# Substitutions in a minibinder against a Rhodococcus SMP-30 family protein

The target is an SMP-30/Gluconolactonase/LRE-like region domain-containing protein from Rhodococcus.

Target sequence: MSLASNRLRSRLLVGAVVMLAALTSAPAHAGTPEPGPPPMTCAGWSVDTVTSGLDEPENLEPDGAGGFYISGASSIVHVDAGGHVDPVLDNLAAPRGMQLHDGILYFVAGPGLSQFDTRTGKVSAVTDMAAHGLLRLPNGDFLTTDVGTDIGSPSRGLTRYDPTADDVEQNWSPVPRSEGLALSPDHSRVYTDDLFTGQVIEVPLEAPDDWSVVATVPGFFPGLDDLTMSDAGTLYAAAHVEGSVYSIDPRTGTTCVIAAGISPGRTGPSSVRIGPSANGWSLYATVFDGTLRRLTPPPGVDLAPVRS

Starting binder sequence: MKENREKLKAKLYDFIMEMEENGPKLTDKEYVEEYFSDLTADELELFIETIKKLNFPEEEIEVLKEVLKEKK

Co-folded model of the target and the binder:
């Protein structure tokens, strides 16, 4: 068995499947996979493009001023509220999750968690921790995710890093697979999602072994990627392969599509975050077609972000 | 049934990952033929029907159709 061919990028979040265009009911046949029923729609959302020409945008993090840091194929850039793009860091090894706190942008790239001081421009290593998604907890600990390699090869759960003790705890929560991370409004739990199964998983911070599936996004292979949570307790998840963004109520398990037709397949949405907009808050999505999209809620949707 | 769905999901995920590393090879019939050598004609037909609803380049889909013809 030769490993000479380079498959080092096997950990990217990208997946490509069907479901957006499969809106008809189909008879069940033994041995033949069928598209599921079409997902329900959350009416009244609109989509526009903030900027384009980004290089494989993987993840975004609000800058606190109406713009975003965005991780790309080998770089981190900054996109301001007007859509102007400035380089920040380059020559990174597959940068992914980012978290901004007190002017420090924490980010994962390759085998490491690093920090970038947005005031001085200084980059420094924090620890060796291979990761995909990244969440900084209110106490300063970090959680990271592991997508896994395929459906038959579960990941190593969530990893927790305590920077005070300089301690990495692999498999801190033994979830089967994890893509994104979102903190609950009361800071008592985190949510993650499984790219392969479409499951949304809740993890109590005080009892990480007691994780549970709280929702399953419908369809054959939506390809769930990053997610975020509002202060109202609603999750929003990028469905990369399907080319859509879901609203998910973790209390009831109900889901609906807030946006569809966002470059389904190879170049779909990868990450979502809440950011300010002209009328309060909107969702913002990175899309592998090189765009940053804004998803504007209908009146009555409370999209204020979880408070730190 | 369930195993076929999981097999197709795994193959589709690998197909996308291969695209990021080996994009030009997806119009190379010989490469694509080897990549899908572990699928039956029925499985490849279902894979093709699945991806037709996504934004894949037509030339890549046409190569897959050629490979399918040779499996039959």
């Amino acid at each position: 068995m030769s490993l000479a061919s380079n498959r080092l990028r096997s950990r990217l979040l990208v997946g490509a499947v069907v479901m957006l265009a499969a809106l008809t009911s189909a008879p069940a046949h033994a041995g033949t996979p069928e598209p599921g029923p079409p997902p329900m729609t959350c009416a009244g959302w609109s989509v526009d493009t903030v900027t384009s020409g980004l290089d494989e945008p993987e993840n975004l993090e609000p800058d606190g001023a109406g713009g975003f840091y965005i991780s790309g194929a080998s770089s981190i850039v900054h996109v301001d509220a007007g859509g102007h793009v400035d380089p920040v860091l380059d020559n990174l090894a597959a940068p992914r999750g980012m978290q901004l706190h007190d002017g420090i942008l924490y980010f994962v790239a390759g085998p490491g968690l690093s920090q970038f001081d947005t005031r001085t421009g200084k980059v420094s290593a924090v620890t060796d921790m291979a990761a995909h998604g990244l969440l900084r907890l209110p106490n300063g600990d970090f959680l990271t995710t592991d997508v896994g390699t395929d459906i038959g090869s579960p990941s190593r759960g969530l990893t927790r890093y305590d920077p005070t003790a300089d301690d990495v705890e692999q498999n801190w929560s033994p979830v089967p697979r994890s893509e994104g991370l979102a903190l609950s409004p009361d800071h008592s739990r985190v949510y993650t999602d499984d790219l392969f199964t479409g499951q949304v998983i809740e993890v109590p911070l005080e009892a990480p072994d007691d994780w549970s599936v709280v929702a399953t996004v419908p369809g054959f292979f939506p390809g769930l990627d990053d997610l975020t949570m509002s202060d109202a307790g609603t999750l929003y998840a990028a469905a990369h392969v399907e080319g859509s963004v879901y609203s998910i109520d973790p209390r009831t398990g109900t889901t609906c599509v807030i946006a569809a037709g966002i470059s389904p397949g190879r170049t779909g949405p990868s990450s979502v975050r809440i950011g300010p907009s002209a009328n309060g808050w909107s969702l913002y999505a990175t899309v592998f077609d090189g765009t940053l999209r804004r998803l504007t809620p209908p009146p009555g949707v409370d999209l204020a972000p979880v408070r730190s | 049934m369930k195993e076929n769905r999981e097999k197709l999901k795994a193959k589709l995920y690998d197909f996308i990952m291969e695209m990021e590393e080996n994009g030009p090879k997806l119009t190379d019939k010989e490469y694509v033929e080897e990549y899908f050598s572990d699928l039956t004609a029925d499985e490849l037909e279902l894979f093709i029907e699945t991806i037709k609803k996504l934004n894949f380049p037509e030339e890549e889909i046409e190569v897959l159709k050629e490979v399918l013809k040779e499996k039959k």

All structures and binding outcomes here are computed by a model, and none has been measured experimentally.

## Round 1: Glu20Met

The starting design is the first template. What happens when methionine replaces its Glu20, in helix 1?

Prediction: The variant is predicted to bind worse. Glu20 lies against target Arg9 and Leu12, whereas the methionine variant cannot be placed reliably. Losing a negative charge near an arginine may be the cost.

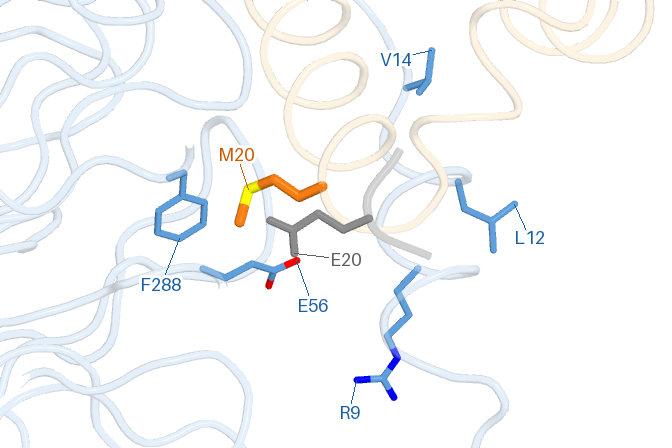
Glu20Met, with the old side chain gray, the new one orange, and target residues including Arg9 and Leu12 blue. Each close-up shows one of several predicted models, with close polar atoms joined by dashes; the text counts only contacts that most of the models share.

## Round 2: Tyr13Arg and Met17Leu

How does helix 1 take arginine at 13 and leucine at 17?

Prediction: This pair is inferior by the score. In the template, Tyr13 meets target Leu195 and Phe196, and Met17 meets target Arg9 and Leu12. A charge may suit the nonpolar Leu195 and Phe196 poorly, but the variant's placement is uncertain and neither substitution is isolated.

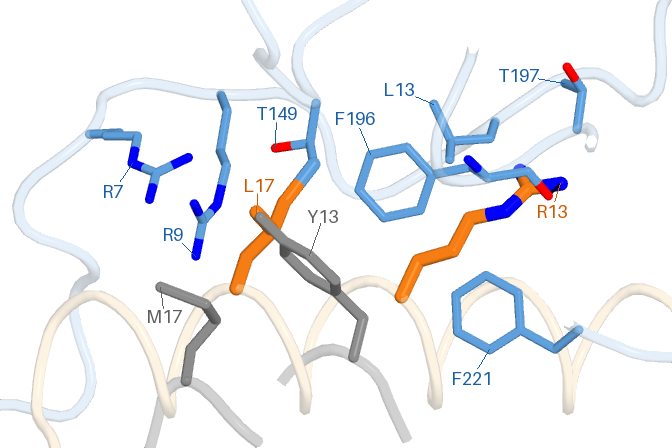
Tyr13Arg and Met17Leu, with target residues including Arg9, Phe196 and Phe221.

## Round 3: Met1Gln and Leu12Ala

What follows from glutamine at the binder's first position and alanine at 12 in helix 1?

Prediction: The design is predicted to bind more weakly. Met1 has no lasting target contact, while binder Leu12 rests on target Phe221. Alanine may be too short to reach that ring, though no dependable arrangement emerges to confirm it.

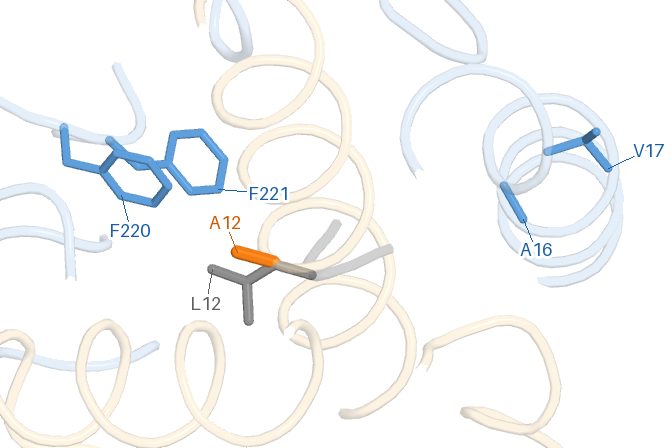
Leu12Ala, with target Ala16, Val17, Phe220 and Phe221.

## Round 4: Arg5Trp, Met17Glu and Phe56Gln

How do these two helix 1 substitutions fare alongside glutamine at loop position 56?

Prediction: Together they are predicted to bind worse. They replace the side chains touching target Phe220 (Arg5), Arg9 and Leu12 (Met17), and Arg266 (Phe56). With the new complex unresolved, the blame cannot be apportioned.

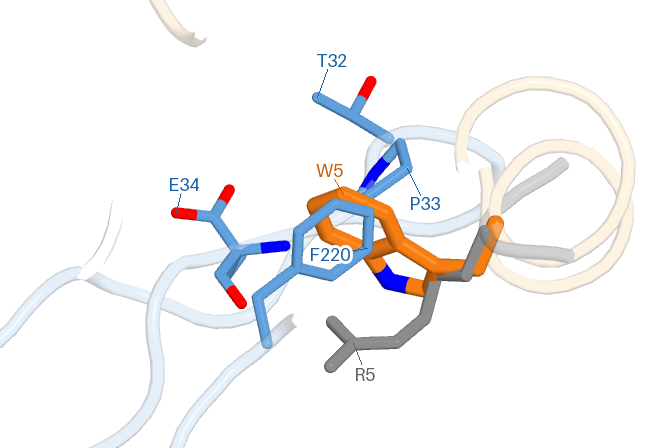
Arg5Trp, with the variant laid onto the template's pose and target residues including Phe220.

## Round 5: Tyr13Glu, Ile16Thr and Leu54Tyr

What if helix 1 becomes more polar while loop position 54 gains a ring?

Prediction: The result is inferior by the score. Tyr13 covers target Leu195 and Phe196, Ile16 grazes target Val241, and Leu54 sits against target Val241 and Gly265. Disrupted nonpolar packing is plausible, but the new contacts cannot be read with confidence.

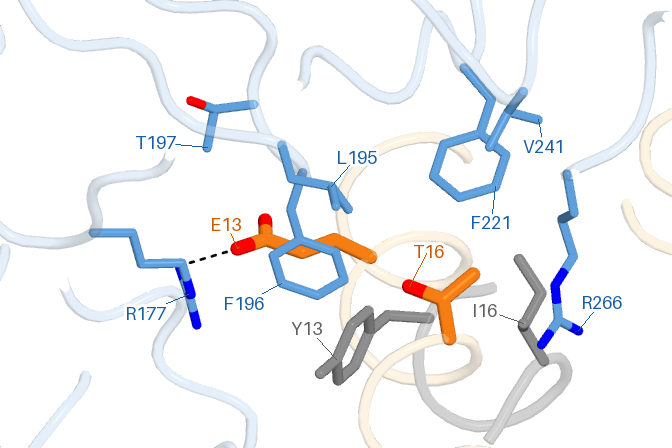
Tyr13Glu and Ile16Thr, with target residues including Leu195, Phe196 and Val241.

## Round 6: Leu54Ile

Does exchanging the loop's Leu54 for its isomer matter?

Prediction: The isoleucine variant is predicted to bind more weakly. Leucine fits against target Val241 and Gly265, while the variant finds no convincing position. Since isoleucine is similarly hydrophobic but branches nearer the backbone, shape probably matters here.

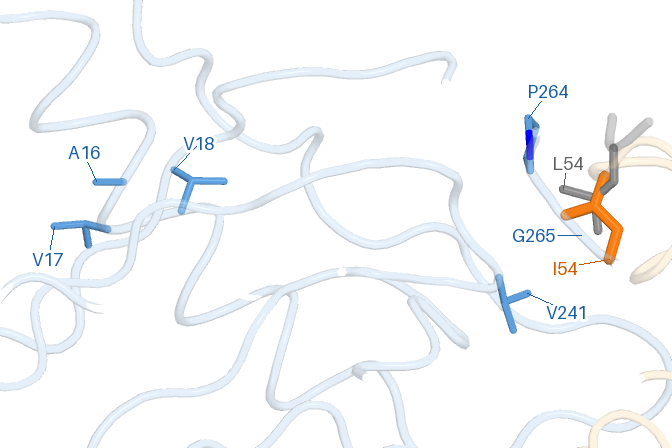
Leu54Ile, with target residues including Val241, Pro264 and Gly265.

## Round 7: Ala10Trp and Pro57Tyr

What do aromatic rings at helix 1 position 10 and loop position 57 do?

Prediction: The binder is predicted to bind worse. Ala10 just brushes target Ile151, and Pro57 leans on target Arg266. Tryptophan might crowd the interface, or losing proline might loosen the loop, but the variant's placement is too uncertain to tell.

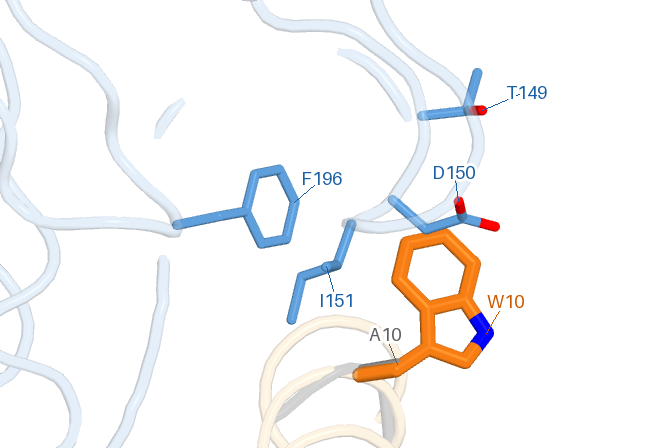
Ala10Trp, with the variant laid onto the template's pose and target Thr149, Asp150, Ile151 and Phe196.

## Round 8: Met1Ile and Leu8Ile

How does isoleucine fare at both the chain's start and helix 1 position 8?

Prediction: The design is about level by the score, so the template stays. Position 1 holds no lasting contact either way. Position 8 loses a faint touch on target Phe220, and a shift brings binder Phe56 against target Gly265.

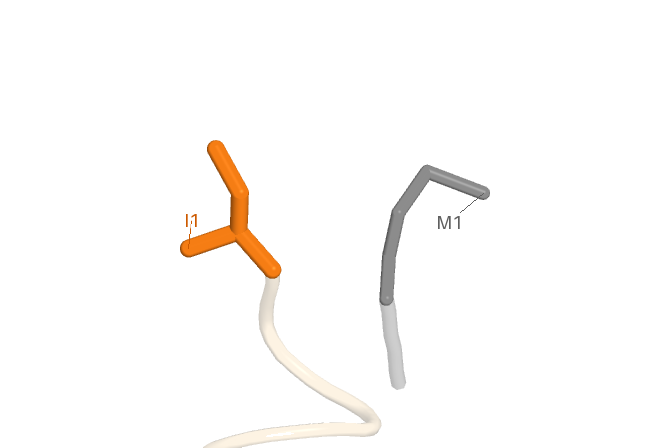
Met1Ile, with the old binder laid onto the new pose and no target residue near enough to draw.

## Round 9: Lys9Ile

What happens when Lys9 in helix 1 becomes isoleucine?

Prediction: The variant is predicted to bind far more tightly and becomes the template. Lysine's hydrogen bond to the backbone of target Phe196 disappears, but isoleucine keeps the packing against target Phe220 and Phe221. These rings probably prefer a compact nonpolar neighbour to a charged one. The binder also shifts, so the backbones of its Phe15 and Ile16 hydrogen-bond to target Arg266, and Ile16 settles against that arginine.

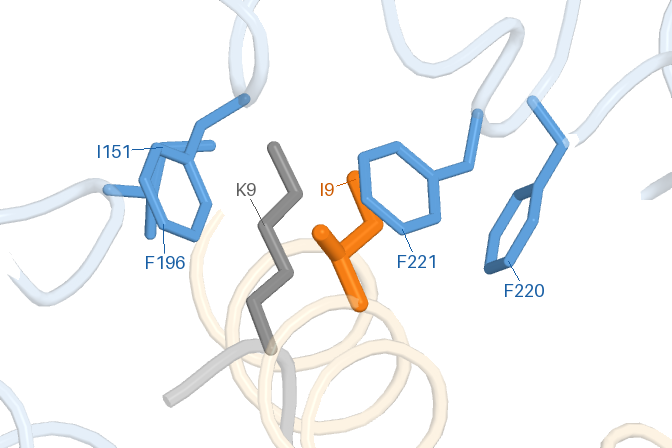
Lys9Ile, with target Ile151, Phe196, Phe220 and Phe221.

## Round 10: Asp14Asn and Glu21Asn

What comes of neutralizing two acidic residues in helix 1?

Prediction: The pair is inferior by the score. Neither position steadily touches the target in the template or the variant. The binder moves, and its Ile9, Ala10 and Tyr13 gain contacts with target Phe196, Ile151 and Thr149, respectively. The contacts do not explain the decline.

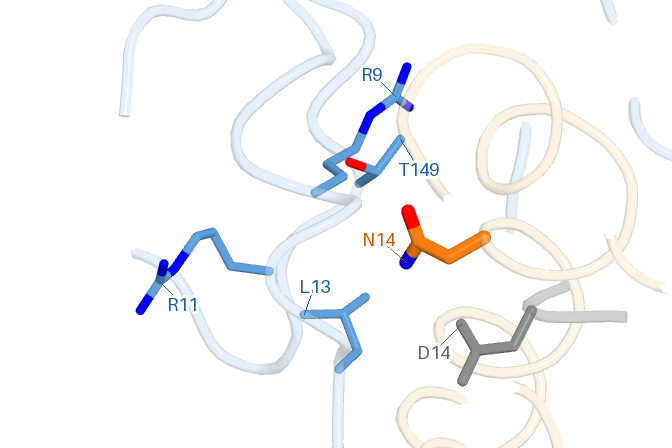
Asp14Asn, with target Arg9, Arg11, Leu13 and Thr149.

## Round 11: Tyr13Phe, Met17Phe and Leu46Ile

How do two phenylalanines in helix 1 combine with isoleucine in helix 3?

Prediction: The design is predicted to bind better, and all three substitutions enter the template. Where Met17 had no lasting partner, Phe17 reaches target Leu195, His240 and Val241. Phe13 retains target Leu195 and Phe196 but leaves Phe221, and position 46 releases target Thr32 and Pro33.

As the binder shifts, Ile9 gains target Ile151 and Phe196, while Ile16 gains target Phe221 and loses its hydrogen bond to Arg266. Wider nonpolar coverage may explain the gain, though no substitution is tested alone.

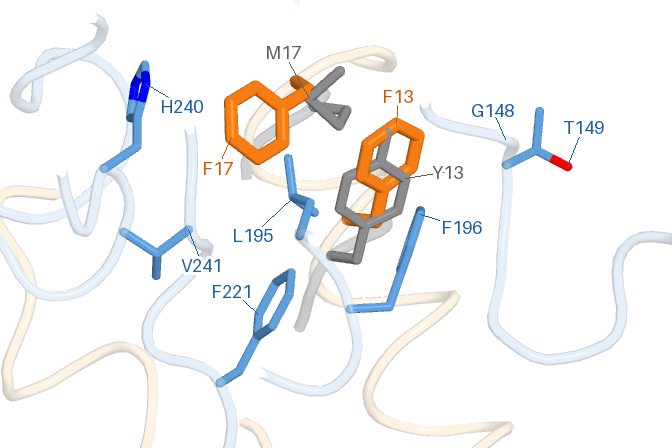
Tyr13Phe and Met17Phe, with target residues including Leu195, Phe196, His240 and Val241.

## Round 12: Leu12Met and Thr50His

What about methionine at 12 in helix 1 with histidine at 50 in helix 3?

Prediction: Superior by the score, this design becomes the template. Met12 keeps leucine's contacts with target Phe220 and Phe221, and His50 lies against Phe220, which threonine only skimmed. Enclosing that ring more fully may help, though the credit cannot be divided. The accompanying shift separates binder Ile9 from target Phe196 and binder Phe17 from target Leu195.

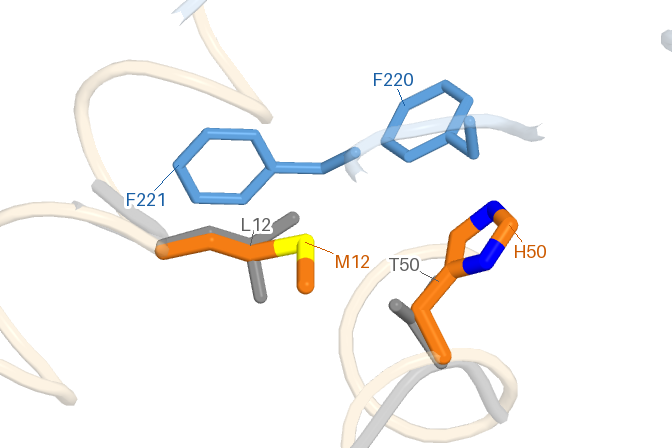
Leu12Met and Thr50His beside target Phe220 and Phe221, with the old binder laid onto the new pose.

## Round 13: Met12Val, Ile16Tyr and Tyr35Gln

What results from shrinking residue 12 and enlarging residue 16 in helix 1, with glutamine in helix 2?

Prediction: The variant is predicted to bind far more weakly. Val12 still touches target Phe220 and Phe221, Tyr16 keeps target Arg266 but loses Val241, and position 35 has no steady contact either way. The displaced binder also loses Phe13's contact with target Phe221, Phe15's hydrogen bond to target Arg266, and Asn55's packing with target Pro264. Tyrosine's bulk is one possible cause among the three changes.

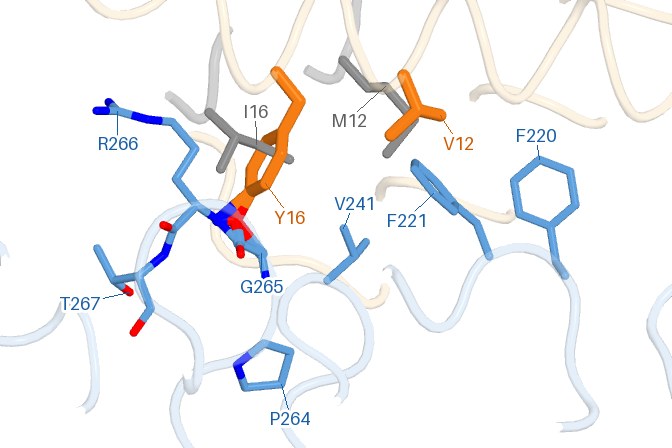
Ile16Tyr and Met12Val, with target residues including Phe220, Phe221, Val241 and Arg266.

## Round 14: Leu54Tyr

How does tyrosine at loop position 54 fare alone?

Prediction: It is inferior by the score. Both side chains touch target Val241, Pro264 and Gly265, but the binder shifts, drawing Asn55 off target Pro264 and Glu20 against target Arg266. As with isoleucine, the shape seems to fit less well than leucine's.

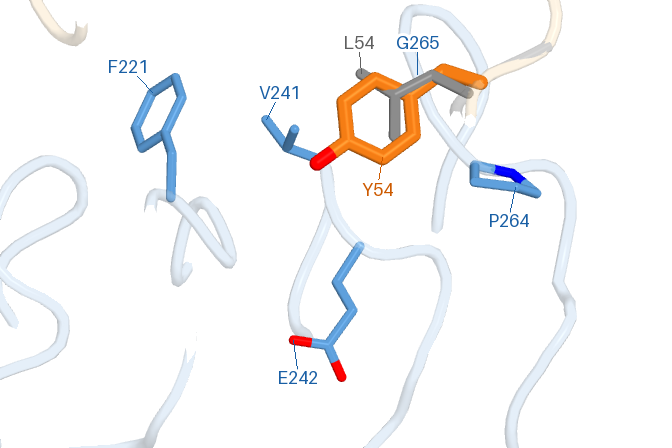
Leu54Tyr, with target residues including Val241, Glu242, Pro264 and Gly265.

## Round 15: Glu49Ala

What does trimming Glu49 in helix 3 to alanine do?

Prediction: Modelled binding is essentially unchanged, and the substitution is not kept. Neither side chain steadily engages the target, which probably explains the tolerance, although a shift adds packing between binder Glu20 and target Arg266.

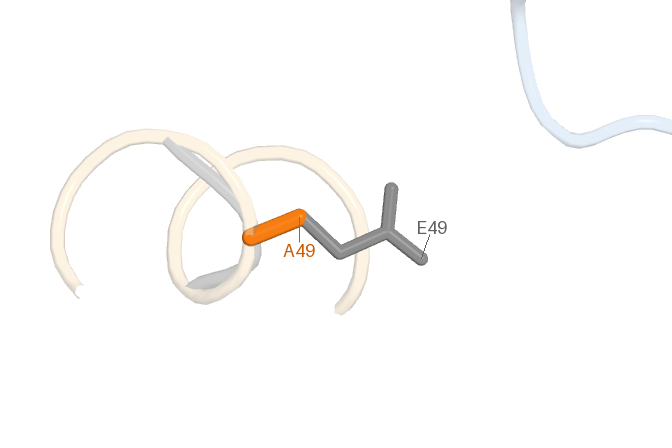
Glu49Ala, with the old binder laid onto the new pose and no target residue near enough to draw.

## Round 16: Glu20Met and Leu54Tyr

What happens when methionine at 20 in helix 1 accompanies the loop tyrosine?

Prediction: This combination is predicted to bind worse. In the shifted complex, Met20 touches target Arg266 but cannot form glutamate's salt bridge, and Tyr54 retains leucine's partners. The lost charge pair may contribute, but Leu54Tyr alone already lowers predicted binding.

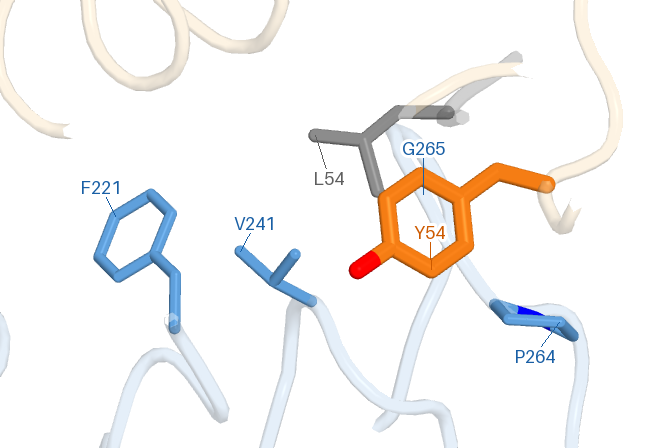
Leu54Tyr, with target Phe221, Val241, Pro264 and Gly265.

## The design with Lys9Ile, Leu12Met, Tyr13Phe, Met17Phe, Leu46Ile and Thr50His

The round 12 template is the best overall and is predicted to bind far better than the start, with a confidently modelled interface.

Final sequence: MKENREKLIAKMFDFIFEMEENGPKLTDKEYVEEYFSDLTADELEIFIEHIKKLNFPEEEIEVLKEVLKEKK

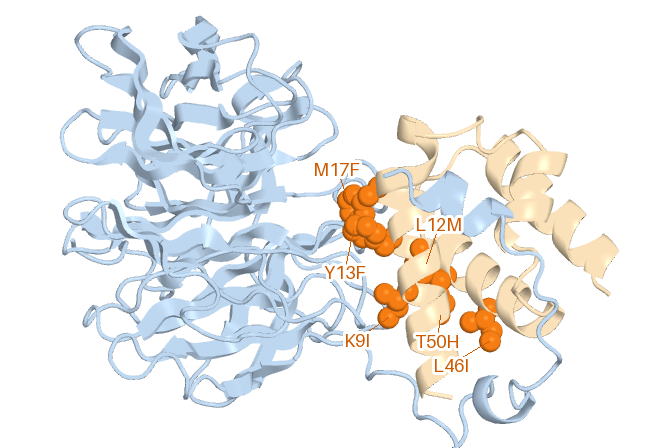
The whole final complex, with the target pale blue, the binder pale orange, and side chains that differ from the start as orange spheres.

## What this target wants from a binder

The predictions favor a nonpolar face on helix 1. Binder Ile9 and Met12 cover target Phe220 and Phe221, Phe13 meets target Leu195, Phe196 and Phe221, and Ile16 and Phe17 reach target Val241. Binder Arg5, Leu8 and His50 also flank Phe220. Isoleucine at 9 has the clearest support, since the other retained substitutions arrive in groups.

Around target Arg266, the favored design offers salt bridges from Glu20 and Glu60, a backbone hydrogen bond from Phe15, and packing from Ile16 and Phe56. Against target Val241, Pro264 and Gly265, the predictions prefer leucine at binder position 54.

They argue against lysine at 9, methionine at 20, and isoleucine or tyrosine at 54. More tentatively, because the evidence comes from combined substitutions, they disfavor small side chains at 12, charges at 13, threonine or tyrosine at 16, and neutralizing 14 and 21 together.